# Reshaping a helical minibinder against a DUF695 protein

A tyrosine stands on a helix of this target, a bacterial DUF695 domain-containing protein, at a site it shares with leucines and proline-bearing loops. A 63-residue minibinder lays two helices across that surface.

Target sequence: MTTTEKILLEKYAVKYFIEAYPKPLEELEHSDKPDFTLIDKSDNSKIGVEIAHLWHDKEEAKLLLGRSTPTAHGIMCANDLIEVLNTLLDKKATKIEGYKTHDKYFLVIRVASPIFDKSTFDMYEKDIICPENRYDEIWLVLDEGNGRWTGLKQIKPNNII

Starting binder: MSEEEERERLRESLKKQLEELERMMDRIRRSGSSSGPEELRYLRRMYIQMKEILEIVEELLEQ

Co-folded model of the target and the binder:
């Protein structure tokens, strides 16, 4: 994946996160460590955002970037996607070491799978494993079920009792 | 290659991919295959994502 492709996918993810987030966020900076600095216009706090992409299959990344021939793939198991998510959460748990100082840190995960939507993640919520980490909030940006990636699911703080 | 040149290449690649997806969906729709509806759902959702990525590329090129 090229630098331009990485930047593009990061802008795609943060665009939908900003649109769906319940507070008025604005982009201040797109850089490295963290990927974005946003400002919450309601209290002027600065938020460092790390972007990740949840791919069920690496071919999905290539397809979305125009690098492979479109094909009609078979149905993938939702449990496999949850396992990929858990691996991603574990990998990201220590990511913000050495980052610029911000008021808060968010992890924003773009669910890139064209098969699964918010209801899938709601159904398997108890199987999501979020290890100890330094993020204040962790979010999935996902399809609400109508083919539009404007939905959010909060992983941290976890609102399940 | 400059970022501007790479963005232009990506735009053209995505446009070609979207056209190919449209043709593929048309072929599946006309085939009447029992797996056709599921394949179309997958391809439509992929198509939506690629269109949205193309919009962002075009916005970046206008800056």

All structures here are computed, so every effect on binding is a prediction rather than a measurement. Each variant mutates the best binder so far, called the parent sequence, and is compared with it.

## p.Glu6Arg/p.Arg45Glu

What does reversing two charges do?

Prediction: The variant is a poorer predicted binder. Binder Glu6 lies near the like-charged target Glu5, while binder Arg45 forms a salt bridge with target Asp143. Glutamate at 45 might repel that aspartate, but the variant cannot be placed reliably.

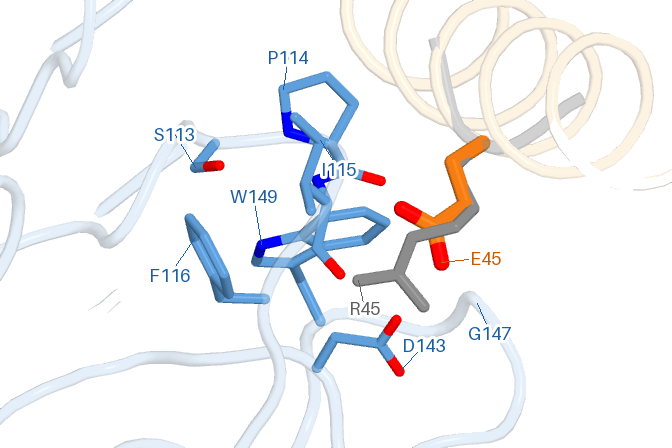
p.Arg45Glu laid onto the parent's pose near target Pro114 and Asp143, with the old side chain gray, the new orange and target residues blue. Throughout, dashed lines are the polar contacts of just the one model drawn; the discussion ignores those that don't recur across predictions.

## p.Arg7His/p.Tyr42Phe/p.Gln49Val

What if polar groups are trimmed?

Prediction: The modelled interaction gets weaker. Binder Arg7 only grazes the target, but Tyr42 rests against target His73 and Pro114, and binder Gln49 hydrogen-bonds to target Arg110. Valine's side chain cannot make that bond, a possible cause, though the new pose is uncertain.

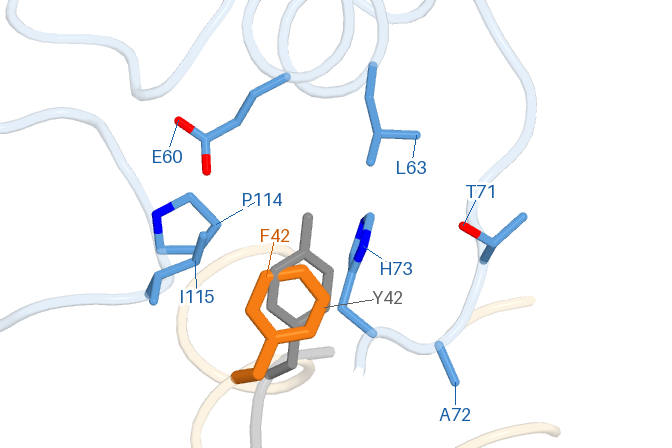
p.Tyr42Phe among target Glu60, His73 and Pro114.

## p.Leu10Tyr/p.Met24Phe/p.Glu59Lys

How do two rings and a lysine fare?

Prediction: The predicted effect is negative. Binder Leu10 meets target Leu8, Met24 meets target Pro70 and Thr71, and Glu59 skims target Lys15. Without a dependable pose, crowding and charge repulsion remain guesses.

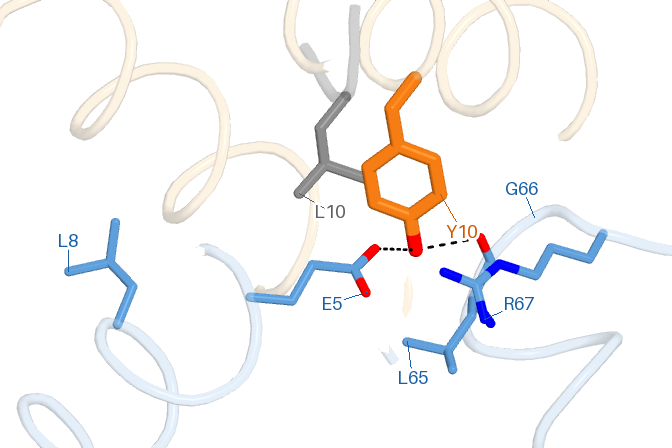
p.Leu10Tyr near target Leu8 and Leu65.

## p.Arg41His/p.Glu52Gln/p.Ile53Leu

What comes of removing charges and moving a side-chain branch?

Prediction: The variant is predicted to bind far more tightly and becomes the parent sequence. Binder Leu53 keeps isoleucine's contacts with target Leu8, Tyr12 and Leu64 and adds Leu9, suggesting a better fit to this hydrophobic patch. Binder Gln52 hydrogen-bonds to target Tyr12 but no longer Tyr16, and binder His41 makes no lasting contact.

Elsewhere, binder Tyr42 gains a hydrogen bond to target Glu60, Gln17 one to the target's Leu63 backbone, and Glu59 a salt bridge to target Lys15. No single mutation can claim the gain.

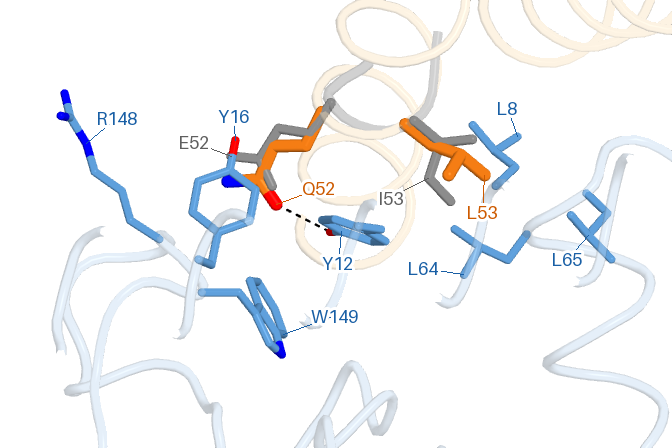
p.Ile53Leu/p.Glu52Gln against target Leu8, Tyr12, Tyr16 and Leu64.

## p.Leu21Phe/p.Arg45Leu/p.Ile56Val

What happens with three hydrophobic replacements?

Prediction: The modelled interaction gets stronger, and all three carry forward. Binder Phe21 reaches target Leu63 as well as Pro70. Binder Leu45 gives up arginine's salt bridge and hydrogen bonds, lying against target Pro114, Ile115 and Trp149, so those polar links appear dispensable. Binder Val56 stays on target Leu8 and Tyr12, exchanging Lys15 for Lys11.

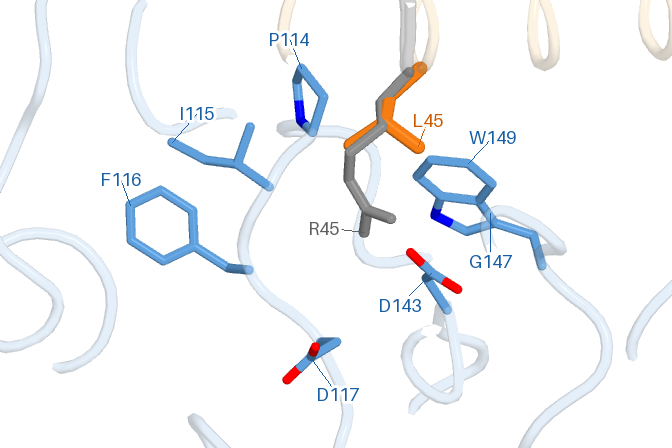
p.Arg45Leu beside target Pro114, Ile115, Asp143 and Trp149.

## p.Ser13Asn/p.Met24Glu

Does a more polar first helix matter?

Prediction: Predicted binding is about the same, and the parent sequence stays. Binder position 13 still only brushes target Leu65, and position 24 touches target Pro70 with either side chain.

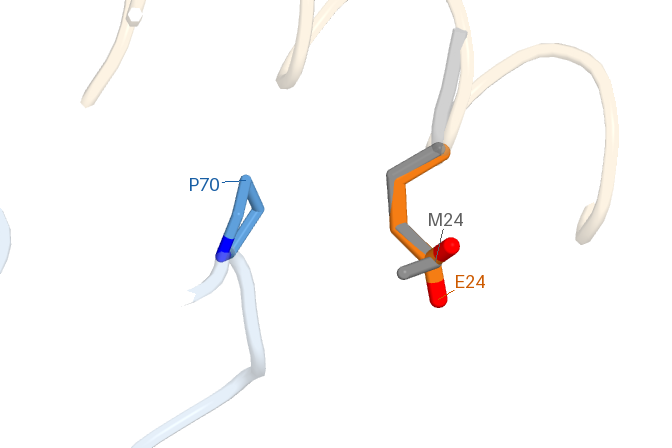
p.Met24Glu beside target Pro70.

## p.Glu20Ala/p.Gln52Asn/p.Val56Thr

What about two shorter side chains and a new hydroxyl?

Prediction: The variant is predicted to bind far more weakly. Its pose is unresolved, but asparagine may fall short of target Tyr12, and threonine may suit target Leu8 less than valine does. Alanine also shortens the binder side chain lying against target Pro70.

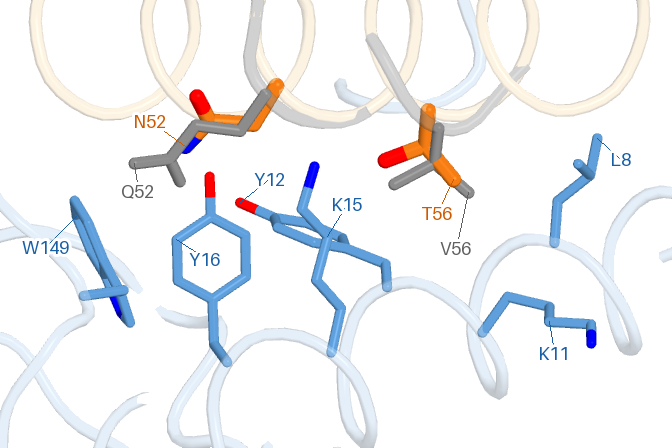
p.Gln52Asn/p.Val56Thr laid onto the parent's pose near target Leu8, Tyr12 and Tyr16.

## p.Glu38Ala/p.Leu45Gly/p.Leu53Tyr

What if bulk shifts along the second helix?

Prediction: The predicted effect is neutral, so nothing is kept. Binder Tyr53 holds target Leu8, Leu9 and Tyr12, swapping Leu64 for Leu65, so a ring apparently fits. Binder Gly45 sheds most of leucine's packing while Ile48 picks up target Trp149. Binder Ala38 loses only a glancing touch on target Ile75.

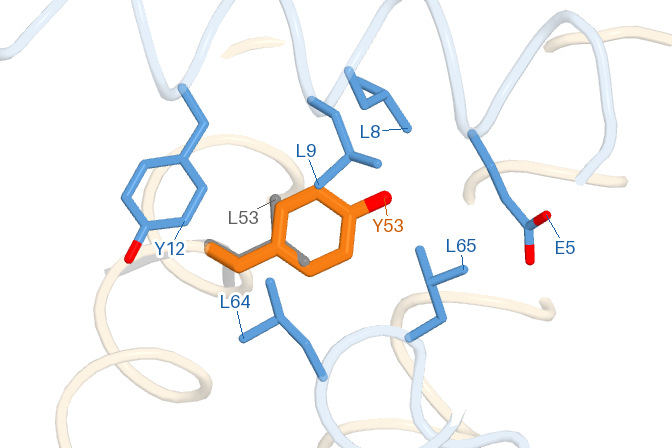
p.Leu53Tyr among target Leu8, Leu9, Tyr12 and Leu65.

## p.Ser13Arg/p.Leu45Gly

How does that glycine fare alongside an arginine?

Prediction: This is a better predicted binder and the new parent sequence. Where serine hardly reached, binder Arg13 forms a salt bridge with target Glu5, hydrogen-bonds to the Leu65 backbone and lies along Gly66 and the like-charged Arg67. Binder Gly45 again loses packing as Ile48 meets target Trp149. Arginine's reach plausibly helps, though it is not tested alone.

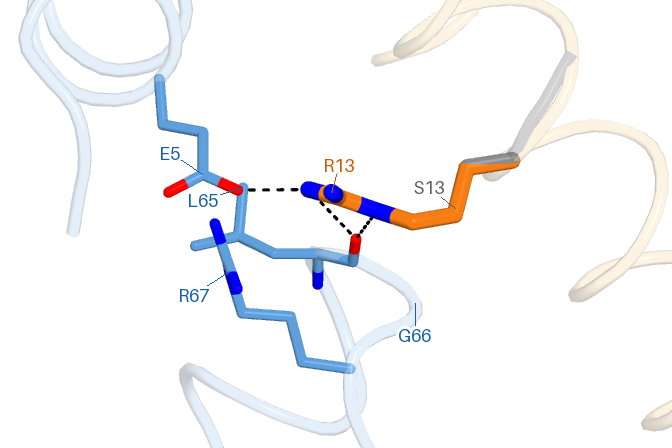
p.Ser13Arg near target Glu5, Leu65, Gly66 and Arg67.

## p.Leu10Ser/p.Gln17Phe/p.Val56Ala

What follows from shrinking two hydrophobic residues and replacing an amide with a ring?

Prediction: The modelled interaction gets much weaker. Binder Leu10 and Val56 both cover target Leu8, and binder Gln17 hydrogen-bonds to the target backbone at Leu63 and Ser68. Smaller residues probably uncover the leucine, and phenylalanine cannot make those bonds, but no trustworthy pose confirms this.

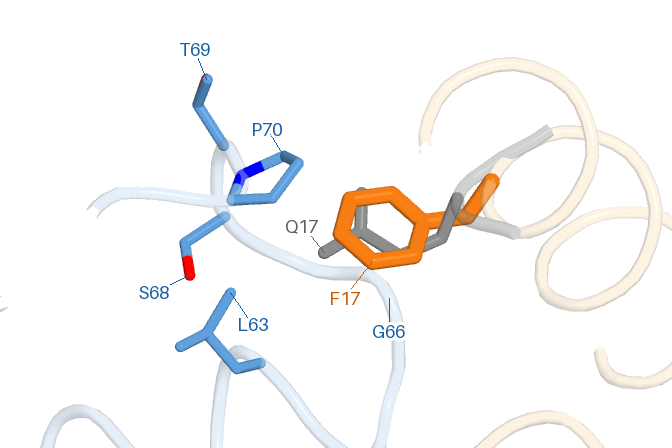
p.Gln17Phe near target Leu63, Ser68 and Pro70.

## p.Arg13Gln/p.His41Lys/p.Leu53Asn

What do two amides and a lysine bring?

Prediction: The predicted effect is strongly negative. Binder Asn53 retains target Leu8 but loses Leu9 and Tyr12. Binder Gln13 drops the salt bridge to target Glu5, while Lys41, like histidine, touches target Ile115. A small polar group in the hydrophobic patch is a likely cost.

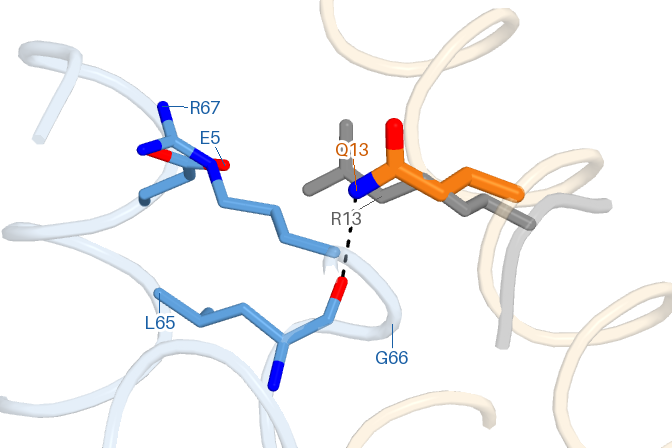
p.Arg13Gln near target Glu5 and Leu65.

## p.Arg7Phe/p.Glu39Asp

Do a peripheral ring and a shorter acid register?

Prediction: Modelled binding is essentially unchanged, and neither is adopted. Binder Phe7 settles against target Thr4 and Ile7, where arginine only skimmed Thr4, and binder Asp39 keeps glutamate's contact with target Ala72. Extra packing at this edge seems to add little.

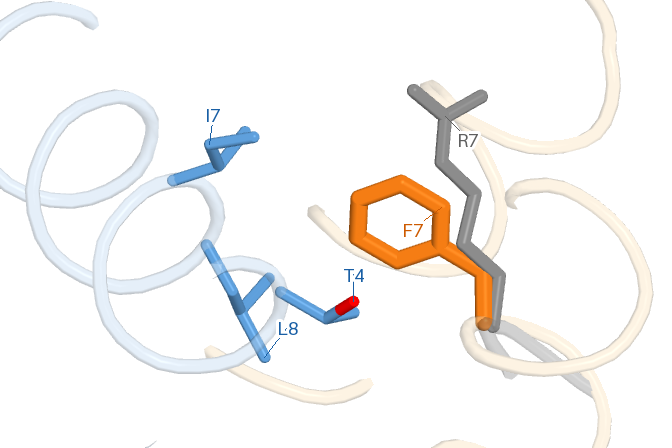
p.Arg7Phe beside target Thr4 and Ile7.

## p.Glu20Ala/p.His41Tyr

What if one side chain shrinks and another grows?

Prediction: Predicted binding holds level, and the parent sequence stands. Binder position 20 still touches target Pro70, and 41 still touches target Ile115. This suggests the earlier loss involving p.Glu20Ala came from the mutations at 52 or 56.

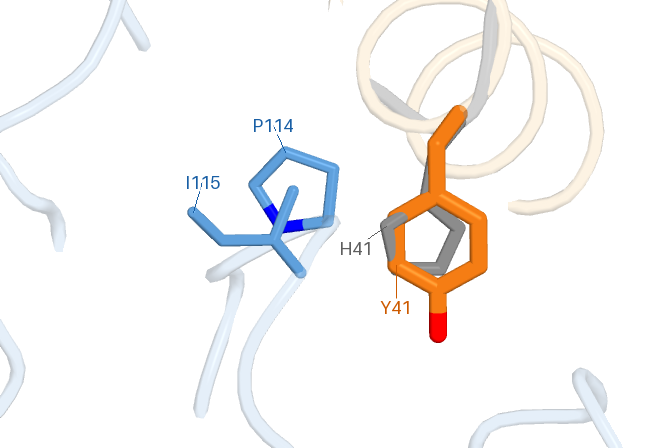
p.His41Tyr beside target Pro114 and Ile115.

## p.Arg7Phe/p.Arg13Gln/p.Met50Thr

What does replacing two arginines and a methionine do?

Prediction: The modelled interaction is comparable, and nothing carries forward. Binder Phe7 again meets target Thr4 and Ile7. Binder Thr50 trades methionine's packing against target Leu64 for a hydrogen bond to its backbone. Binder Gln13 loses the salt bridge but still bonds to the target's Leu65 backbone. Its tolerance here points toward p.Leu53Asn in the earlier large loss.

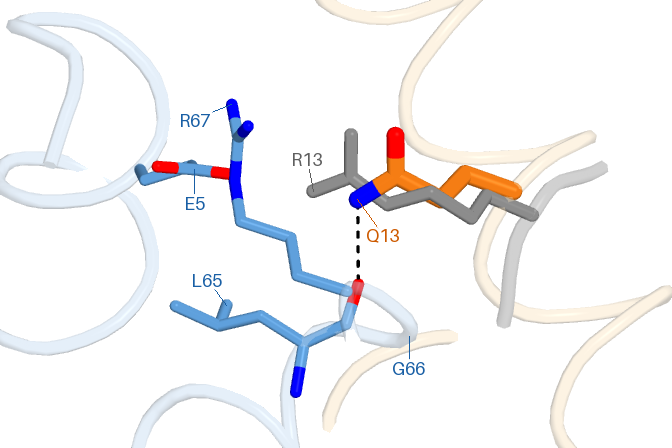
p.Arg13Gln facing target Glu5, Leu65 and Gly66.

## p.Arg7Leu/p.Tyr42Arg/p.Leu53Asp

What if charge moves from the edge into the interface?

Prediction: The variant is predicted to bind more weakly. Binder Arg42 hydrogen-bonds to the target backbone at Thr71 and His73 but loses tyrosine's bond to Glu60. Binder Asp53 gains a salt bridge with target Arg110 and loses Leu9, while binder Leu7 rests on target Thr4. The new contacts apparently cannot repay those lost.

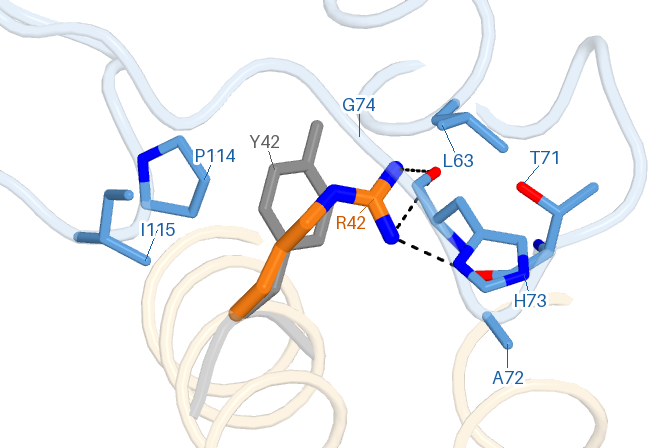
p.Tyr42Arg among target Thr71, His73 and Pro114.

## p.Arg7Phe/p.Leu14Phe/p.Glu20Arg

How does the first helix take two rings and a charge reversal?

Prediction: It makes a similar predicted binder, leaving the parent sequence in place. Binder Phe14 adds target Leu8 to its Leu65 contact, but binder Leu10 leaves that same Leu8, perhaps cancelling the gain. Binder Phe7 meets target Thr4, and Arg20 stays on target Pro70.

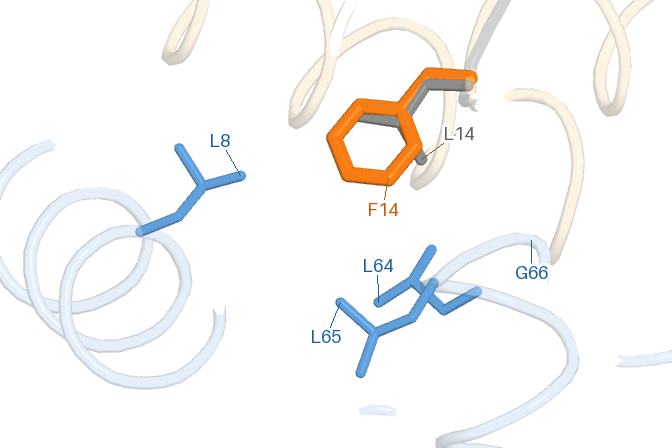
p.Leu14Phe near target Leu8 and Leu65.

## p.Arg13Lys/p.Leu14Arg/p.Glu20Lys

What does more positive charge on that helix do?

Prediction: The modelled interaction weakens. Binder Lys13 keeps the salt bridge to target Glu5 but loses the hydrogen bond to the Leu65 backbone, which binder Arg14 now makes. Binder Lys20 remains on target Pro70. Replacing a leucine with a charge against target Leu65 may be the cost.

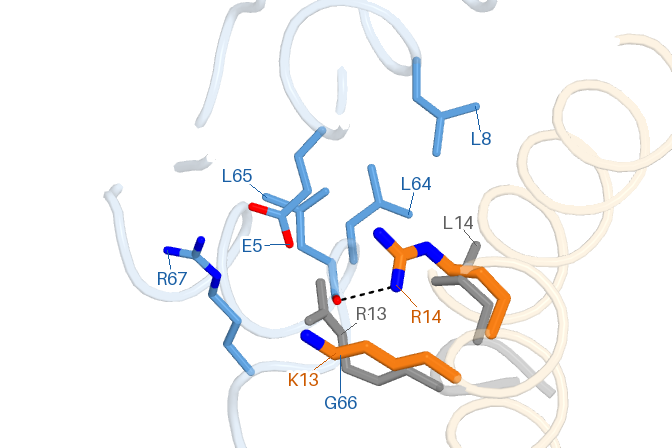
p.Arg13Lys/p.Leu14Arg near target Glu5, Leu65 and Arg67.

## p.Arg13Gln/p.Tyr42Thr/p.Gln52Glu

What comes of removing a ring and making the binder more negative?

Prediction: The result is a far poorer predicted binder. Binder Thr42 loses target Glu60, Ala72 and His73 and scarcely reaches Pro114 and Ile115. Binder Glu52 keeps its hydrogen bond to target Tyr12 but not to the Arg148 backbone, and binder Gln13 again lacks the salt bridge. The missing ring seems the likeliest cause, though position 52 may contribute.

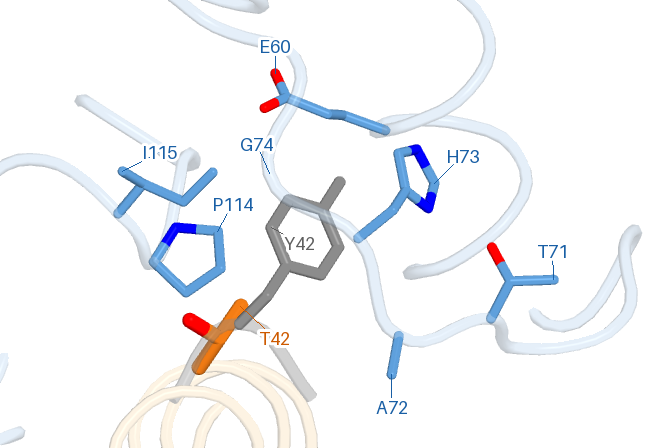
p.Tyr42Thr among target Glu60, His73, Pro114 and Ile115.

## The resulting design and what the target wants

The best design carries p.Ser13Arg/p.Leu21Phe/p.Arg41His/p.Arg45Gly/p.Glu52Gln/p.Ile53Leu/p.Ile56Val. It is predicted to bind far more tightly than the start, with a confidently modelled interface.

Final binder: MSEEEERERLRERLKKQLEEFERMMDRIRRSGSSSGPEELHYLRGMYIQMKQLLEVVEELLEQ

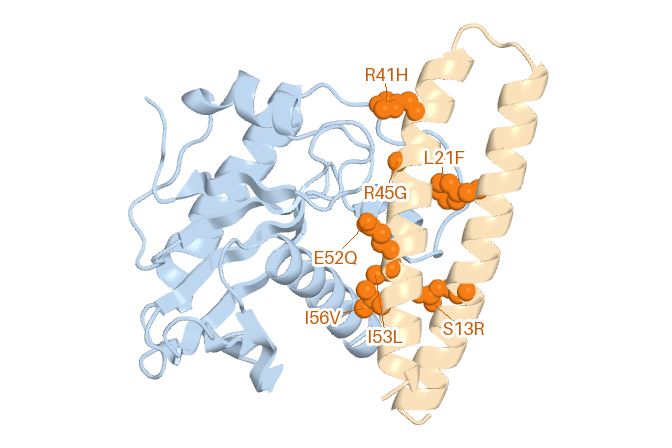
The final complex, with the target pale blue, the binder pale orange and side chains that differ from the start as orange spheres.

Because mutations came in groups, preferences at single positions are inferences. The predictions favor hydrophobic cover for target Leu8, Leu9, Tyr12 and Leu65, supplied by binder Leu53, Val56, Leu10 and Leu14. They also favor tyrosine at binder position 42, whose ring spans the target's His73 and Pro114 loops while it hydrogen-bonds to Glu60.

Around that core, they favor long polar side chains: binder Arg13 and Gln17 for the target backbone from Leu63 to Ser68, Gln49 for target Arg110, and Gln52 for target Tyr12. Binder positions 7, 20 and 41 accept varied chemistry, and 45 can do without a side chain.

The predictions lean against small polar or acidic residues at binder position 53, replacing Tyr42, or making 56 smaller or more polar than valine. An acid at 45 and a positive charge at 14 also look best avoided.